Scientist: The target is a flavin reductase family protein from Chloroflexota: MAKVQMGPGTSIYPMPTLLVGANVDGRPNFMTVAWGNIANAEPPMVTVAIRGSRHTHKGIEQNRTFSVNIPSADLVKETDYCGIASGAKVDKVKDCQFTVFYGKLDTAPMIEQCPVNIECSVLHSLELGSHTLYVGRIEEVHVSSDCLTDGRIDLDKIKPLAYLGDPSRQYHGIGKLQGKGFSIGLEIKGKK

The starting design is an 89-residue minibinder: MYKFEVEVPESQKKMADELVEFFNKNMEDLGFDDEVYQDIVEVLSDNFPDKKLKDLTKEEIEKAFEENRPDLKYDAKVFAKQLEKYKKK

The predicted pose of the binder on its target:
């Protein structure tokens, strides 16, 4: 099958859909981030890439804290809005009717409407050019009680979003189960 | 309806108003956020306040960003490419 060279680019599909929170000049602000993921298991760490000119970047630099909030599919409009609008011009918390709370970190605002909230303190930052890559130590994870089944995270209740970036710029829910991890791969070696 | 808006000094309004109109008509094609739109307005309106948008060249755009906002060099190239498509209409 023929391949076409597309040149250098940022073509990873899918990406997560995250709302990164930070206090900016003492006020809570949120921005949508697709360029983030778990970076380490012990201690647990996350990475997020934020443009250096962003209102949210200013807040992370001020406080060395941020939150990662996992929106449900029910919040897709609010999630996209937070990726378009600038917190320097509008009050995204008011516009989206977010209920903000804090936990262990006084400067990491979280969104109650998001099923999962993660409090992070900055451990490392790398200036990459267009973006600063933050490595955050995960200080606490909050999960909405109505998104648990038998005390465990229930992804059918969370309804997380996957993001397909340029050129499509689309949000998708999670599709059909394709196989159980650390199980279906055993079939390759003939588990008969 | 959501619209991108910006305030600029009177001396810069000629270029800024054309950019704002262009952005509001072409947001889905450009795919920028509002902070990028504002940065483009600020750089181009400061450097070319009396020029019409249609007369602004790709080379002028890229040079202005290289000199003033090199962190936005890629975004400037994307904008310049889309502007050239607009001029061909």
């Amino acid at each position: 099958m023929a391949k076409v060279q597309m040149g250098p680019g940022t073509s990873i599909y899918p990406m997560p859909t995250l709302l990164v929170g930070a206090n900016v000049d003492g006020r809570p602000n949120f921005m949508t981030v697709a360029w983030g993921n778990i970076a380490n298991a012990e201690p647990p760490m996350v990475t997020v890439a934020i443009r250096g000119s962003r209102h949210t970047h200013k807040g992370i630099e001020q406080n060395r804290t941020f939150s990662v909030n996992i929106p449900s599919a029910d919040l897709v409009k609010e999630t996209d809005y937070c990726g378009i609008a600038s917190g320097a011009k509008v009050d995204k918390v008011k516009d989206c009717q977010f209920t903000v709370f804090y936990g262990k970190l006084d400067t990491a605002p979280m969104i109650e409407q998001c099923p999962v909230n993660i409090e992070c303190s900055v451990l490392h930052s790398l200036e990459l050019g267009s973006h600063t890559l933050y490595v955050g130590r995960i200080e606490e994870v909050h999960v909405s009680s109505d998104c648990l089944t038998d005390g465990r995270i229930d992804l059918d209740k969370i309804k997380p979003l996957a993001y397909l970036g340029d050129p499509s710029r689309q949000y998708h829910g999670i599709g059909k189960l394709q196989g159980k991890g650390f199980s279906i791969g055993l079939e390759i070696k003939g588990k008969k | 309806m959501y619209k991108f808006e910006v305030e600029v000094p009177e001396s810069q309004k000629k270029m800024a108003d054309e950019l704002v109109e262009f952005f509001n008509k072409n947001m889905e094609d450009l795919g920028f956020d509002d902070e990028v739109y504002q940065d483009i307005v600020e750089v181009l309106s400061d450097n070319f306040p009396d020029k019409k948008l249609k007369d602004l060249t790709k080379e002028e755009i890229e040079k202005a960003f290289e000199e003033n906002r090199p962190d936005l060099k890629y975004d400037a190239k994307v904008f310049a490419k889309q502007l050239e498509k607009y001029k061909k209409k």

Where do they meet?

Colleague: Around the target's helical Tyr81 and Ile84, strand residues Arg51 and Arg169, and loop residues Ser53, Arg54, Ser86 and Lys89. The binder uses mainly helix 2, with help from loops and helices 1 and 4. Every structure and outcome here is computed, and none is measured experimentally.

Scientist: What do Asp34 to Gln and Asp39 to Glu do in the binder's helix 2?

Colleague: The predicted effect is negative. Asp34 rests against the target's Ile84, with a hydrogen bond between their backbones, while Asp39 grazes its Ser53. The variant has no dependable placement, so neither substitution can be singled out.

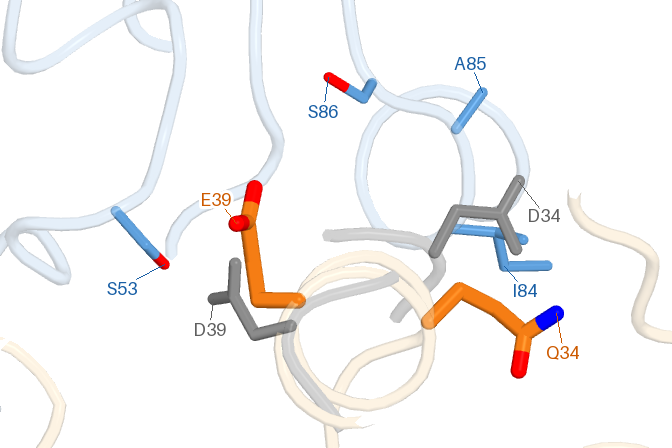
Asp34 to Gln and Asp39 to Glu near target Ser53, Ile84, Ala85 and Ser86, with old side chains gray, new ones orange and target residues blue. Only one of the repeated predictions is pictured each time, with dashes for its possible hydrogen bonds; some don't hold up in repeat predictions, and the text doesn't count them.

Scientist: And Glu5 to Lys, Gly31 to Phe and Gln38 to Asp?

Colleague: That design comes out behind in the prediction, with its position uncertain. Originally, Glu5's backbone and Gln38 hydrogen-bond to the target's Lys89, and Gly31 skims its Arg169. A new lysine might repel Lys89, or phenylalanine might crowd the loop.

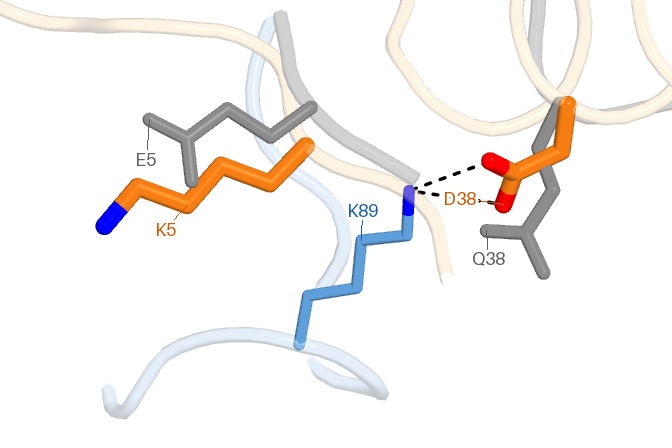
Glu5 to Lys and Gln38 to Asp beside target Lys89.

Scientist: How about Phe4 to Tyr with Asp75 to Asn?

Colleague: The modelled interaction gets weaker, and no reliable arrangement emerges. Phe4 only brushes the target's Lys89, but Asp75, in helix 4, forms a salt bridge with its Arg51. Neutral asparagine cannot supply that charge pairing, a plausible cost.

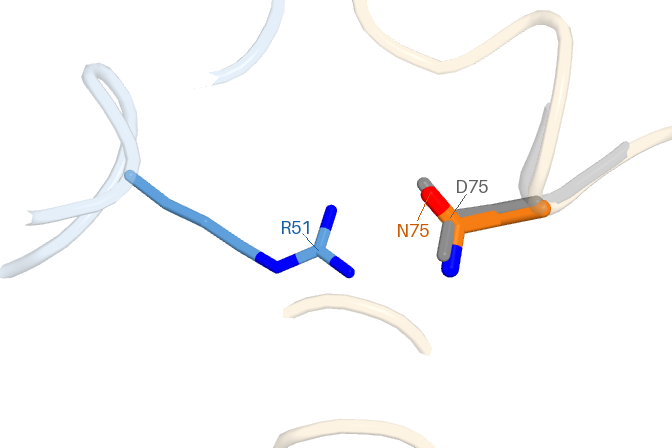
Asp75 to Asn near target Arg51, with the variant laid onto the earlier design's pose.

Scientist: What about Asp34 to Tyr and Val36 to Glu?

Colleague: The prediction puts it behind, without a trustworthy binding geometry. Val36 lies against the target's Arg51, and Asp34 against its Ile84. Glutamate could in principle pair with arginine, but these larger side chains may disturb a close fit.

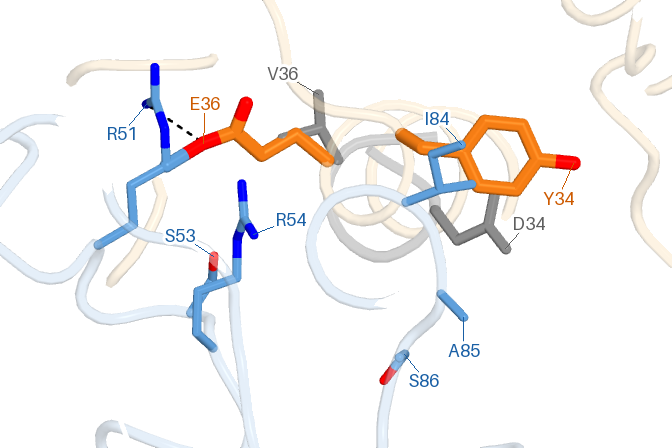
Asp34 to Tyr and Val36 to Glu amid target Arg51, Ser53, Arg54, Ile84, Ala85 and Ser86.

Scientist: Suppose we take Met27 to Arg and Asp75 to Glu?

Colleague: The predicted effect is positive, and this becomes the parent sequence. In helix 1, Met27 has no persistent target contact, whereas arginine just reaches the target's Ile84. Glu75 keeps the salt bridge to target Arg51. Its extra length may ease that pairing, though either substitution could be responsible.

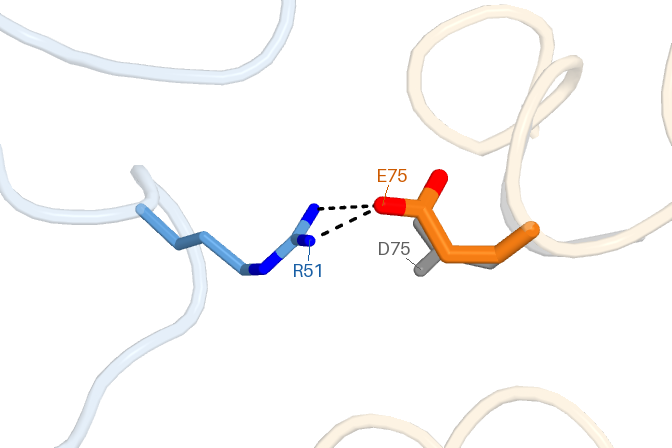
Asp75 to Glu beside target Arg51.

Scientist: From there, Arg27 to Glu, Asp34 to Ser and Tyr74 to Phe?

Colleague: The modelled interaction gets much weaker, and the binder has no convincing placement. In the parent sequence, Arg27 and Tyr74 make only glancing contact with the target's Ile84 and Asp166, respectively. Serine is small, so if position 34 is responsible, bulk is not the whole story. Aspartate's charge may help stabilize the start of helix 2.

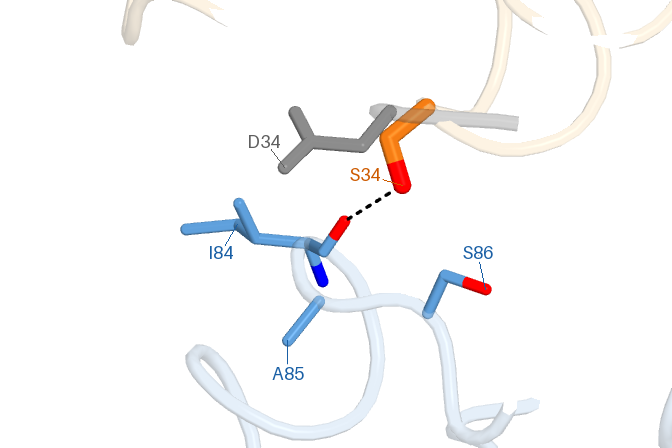
Asp34 to Ser near target Ile84, Ala85 and Ser86.

Scientist: What follows from Lys3 to Glu, Asp33 to Thr and Gln38 to Glu?

Colleague: A negative predicted effect. Position 3 makes no lasting contact either way. Glu38 turns a hydrogen bond with the target's Lys89 into a salt bridge, but the binder's Glu5 loses its backbone bond to that lysine. In the loop before helix 2, Thr33 still touches target Arg54 but gives up aspartate's salt bridge there and its contact with Ile84. Those losses may outweigh the new charge pair.

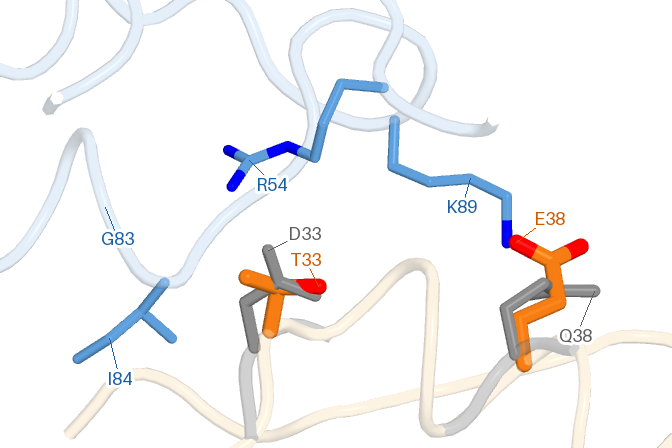
Asp33 to Thr and Gln38 to Glu with target Arg54, Gly83, Ile84 and Lys89.

Scientist: And Asp34 to Tyr together with Val36 to Pro?

Colleague: It comes out far behind in the prediction, with no well-defined pose. Both residues that sit against the target's Ile84 and Arg51 change. Proline lacks a backbone amide hydrogen and could distort helix 2, although tyrosine may contribute too.

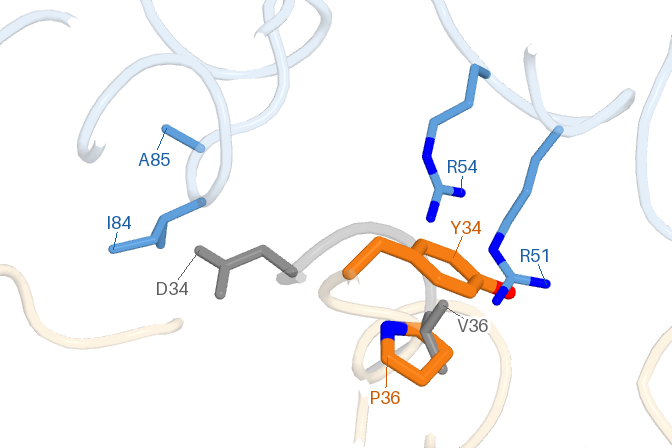
Asp34 to Tyr and Val36 to Pro, laid onto the earlier design's pose, near target Arg51, Arg54, Ile84 and Ala85.

Scientist: How do Gln38 to Asp and Arg69 to His fare?

Colleague: The modelled interaction gets stronger, so both enter the parent sequence. Asp38 forms a salt bridge with the target's Lys89 in place of glutamine's hydrogen bond, while loop position 69 loses a faint contact with its Ser53. The charge pair is the likelier explanation. Asp38 also appears in an earlier design that falls behind, which points suspicion at its companions there, Lys5 and Phe31.

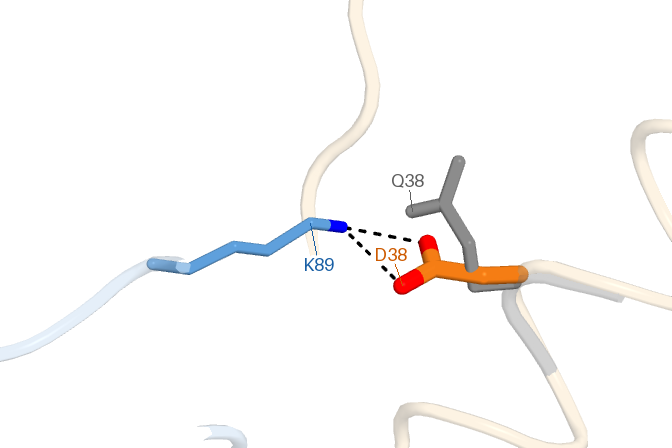
Gln38 to Asp beside target Lys89.

Scientist: What happens with Asp29 to Gln, Asp34 to Trp and Glu75 to Ile?

Colleague: The predicted effect is strongly negative, leaving the binder's placement unresolved. Asp29 is only marginally in contact with the target's Arg169, but Glu75 bridges to its Arg51 and Asp34 fits against its Ile84. Removing these acids probably makes a poorer match to this positively charged site.

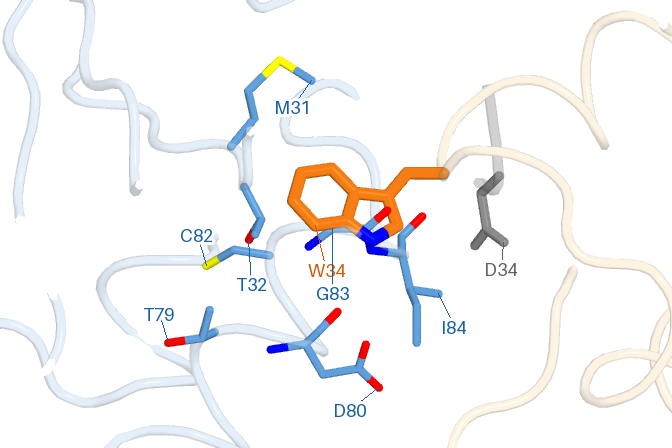
Asp34 to Trp, laid onto the earlier design's pose, near target Met31, Thr32, Thr79, Asp80, Cys82, Gly83 and Ile84.

Scientist: And Asp33 to Trp with Asp38 to Trp?

Colleague: That design falls far behind in the prediction. Trp33 extends aspartate's contact with target Ile84 to Arg51 and Arg54, and Trp38 lies against target Ser86 and Lys89. However, Lys89 loses its salt bridge and its bond to the binder's Glu5 backbone. Added packing apparently cannot replace those polar interactions.

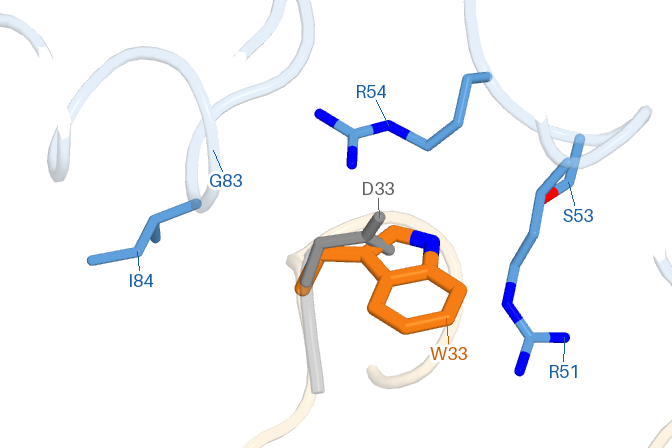
Asp33 to Trp among target Arg51, Ser53, Arg54, Gly83 and Ile84.

Scientist: What about Asp29 to Glu, Glu35 to Ser and Asp71 to Glu?

Colleague: This one comes out ahead in the prediction and becomes the parent sequence. Glu29 still only skims the target's Arg169. Position 35 trades its hydrogen bond to target Ser86 for one to Ser53, nestling against Ser53 and Arg54. In a binder loop, Glu71 settles against target Gly129, where aspartate merely grazes Ser130. The binder's Asp33 also gains a salt bridge to Arg51 and contact with Arg54, perhaps because the smaller serine leaves room.

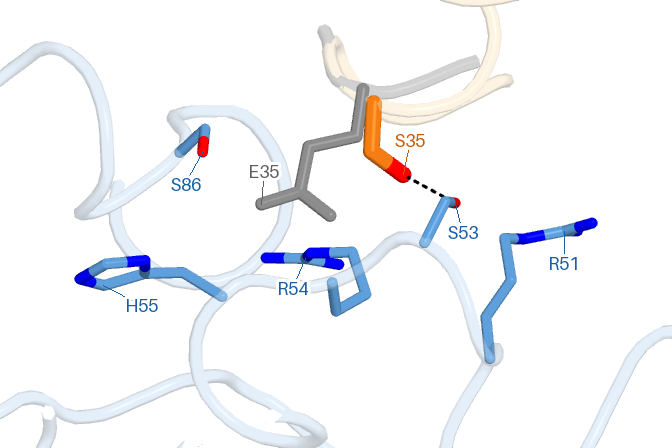
Glu35 to Ser among target Arg51, Ser53, Arg54, His55 and Ser86.

Scientist: Then Lys14 to Pro, Glu28 to Asp and His69 to Arg?

Colleague: The predicted effect is positive, and all three carry forward. Position 14, in helix 1, stays clear of the target. Asp28 keeps the backbone hydrogen bond to target Arg169, and the restored Arg69 brushes target Ser53, whose hydrogen bond passes from the binder's Ser35 to its Asp39. These contacts do not clearly explain the gain.

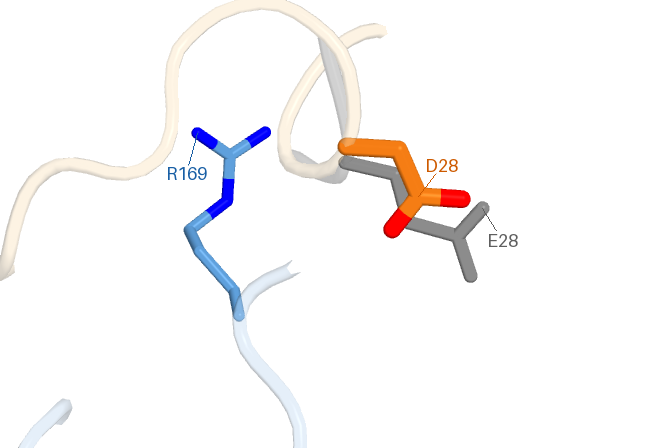
Glu28 to Asp beside target Arg169.

Scientist: How about Val20 to Leu, Asp38 to Glu and Glu71 to Pro?

Colleague: The modelled interaction becomes much weaker. Position 20 remains away from the target, and Glu38 keeps the salt bridge to its Lys89. Pro71 only grazes target Gly129 and Ser130, loosening glutamate's contact, and the bond to target Ser53 returns from Asp39 to Ser35. Proline may constrain the loop, but the size of the drop is not evident from the contacts.

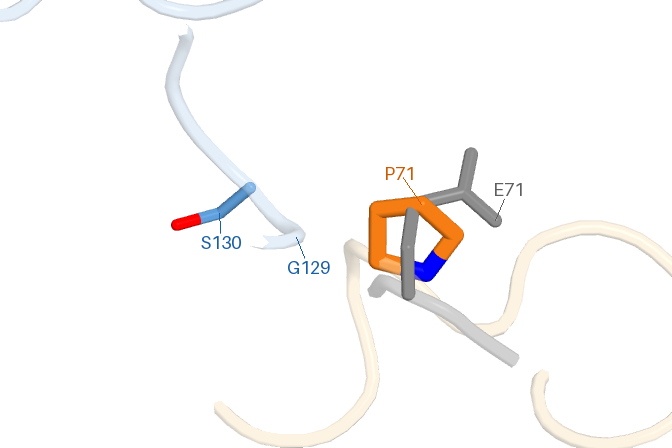
Glu71 to Pro near target Gly129 and Ser130.

Scientist: And Glu5 to Leu, Ser35 to Thr and Glu75 to Asn?

Colleague: The prediction places it far behind, with no credible docking position. In the parent sequence, Glu5's backbone bonds to the target's Lys89, Ser35 fits against its Ser53 and Arg54, and Glu75 pairs with its Arg51. Losing that charge pair is again a suspect, though leucine or the branched threonine could also matter.

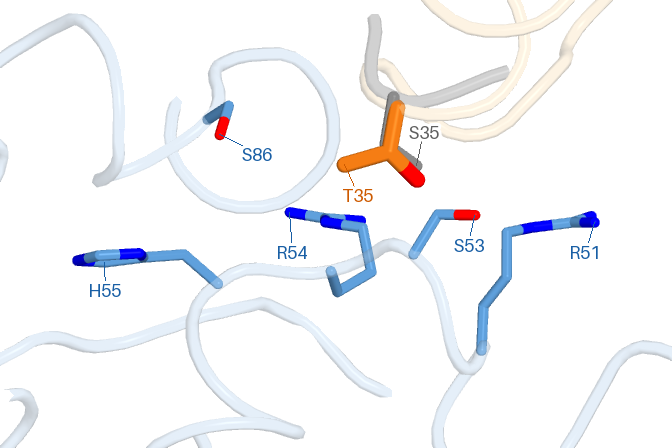
Ser35 to Thr, laid onto the earlier design's pose, near target Arg51, Ser53, Arg54, His55 and Ser86.

Scientist: Which design is best overall?

Colleague: The one carrying Lys14 to Pro, Met27 to Arg, Glu28 to Asp, Asp29 to Glu, Glu35 to Ser, Gln38 to Asp, Asp71 to Glu and Asp75 to Glu. It comes out far ahead of the start in the prediction, with a confidently modelled interface: MYKFEVEVPESQKPMADELVEFFNKNRDELGFDDSVYDDIVEVLSDNFPDKKLKDLTKEEIEKAFEENRPELKYEAKVFAKQLEKYKKK

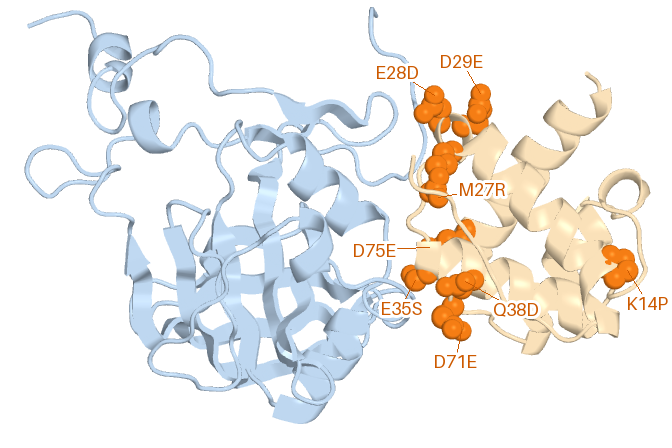
The final complex, with the target pale blue, the binder pale orange and side chains that differ from the start as orange spheres.

Scientist: So what does this target want from a binder?

Colleague: The predictions favor acids facing its basic residues: Asp33 for the target's Arg51 and Arg54, Glu75 for Arg51, and Asp38 for Lys89. They favor a compact start to helix 2, with Asp34 against target Ile84, Ser35 beside Ser53 and Arg54, Val36 against Arg51, and Asp39 hydrogen-bonded to Ser53. Around that, the binder's aromatic Tyr2 covers target Tyr81, Ile84 and Ala85, and Glu71 meets Gly129. The backbones of binder residues 5 and 28 bond to target Lys89 and Arg169.

The predictions disfavor designs that replace Asp34, neutralize position 75, put tryptophans at 33 and 38, or place proline at 36 or 71. Because every substitution comes with others, these are patterns across designs, and no single residue's contribution is isolated.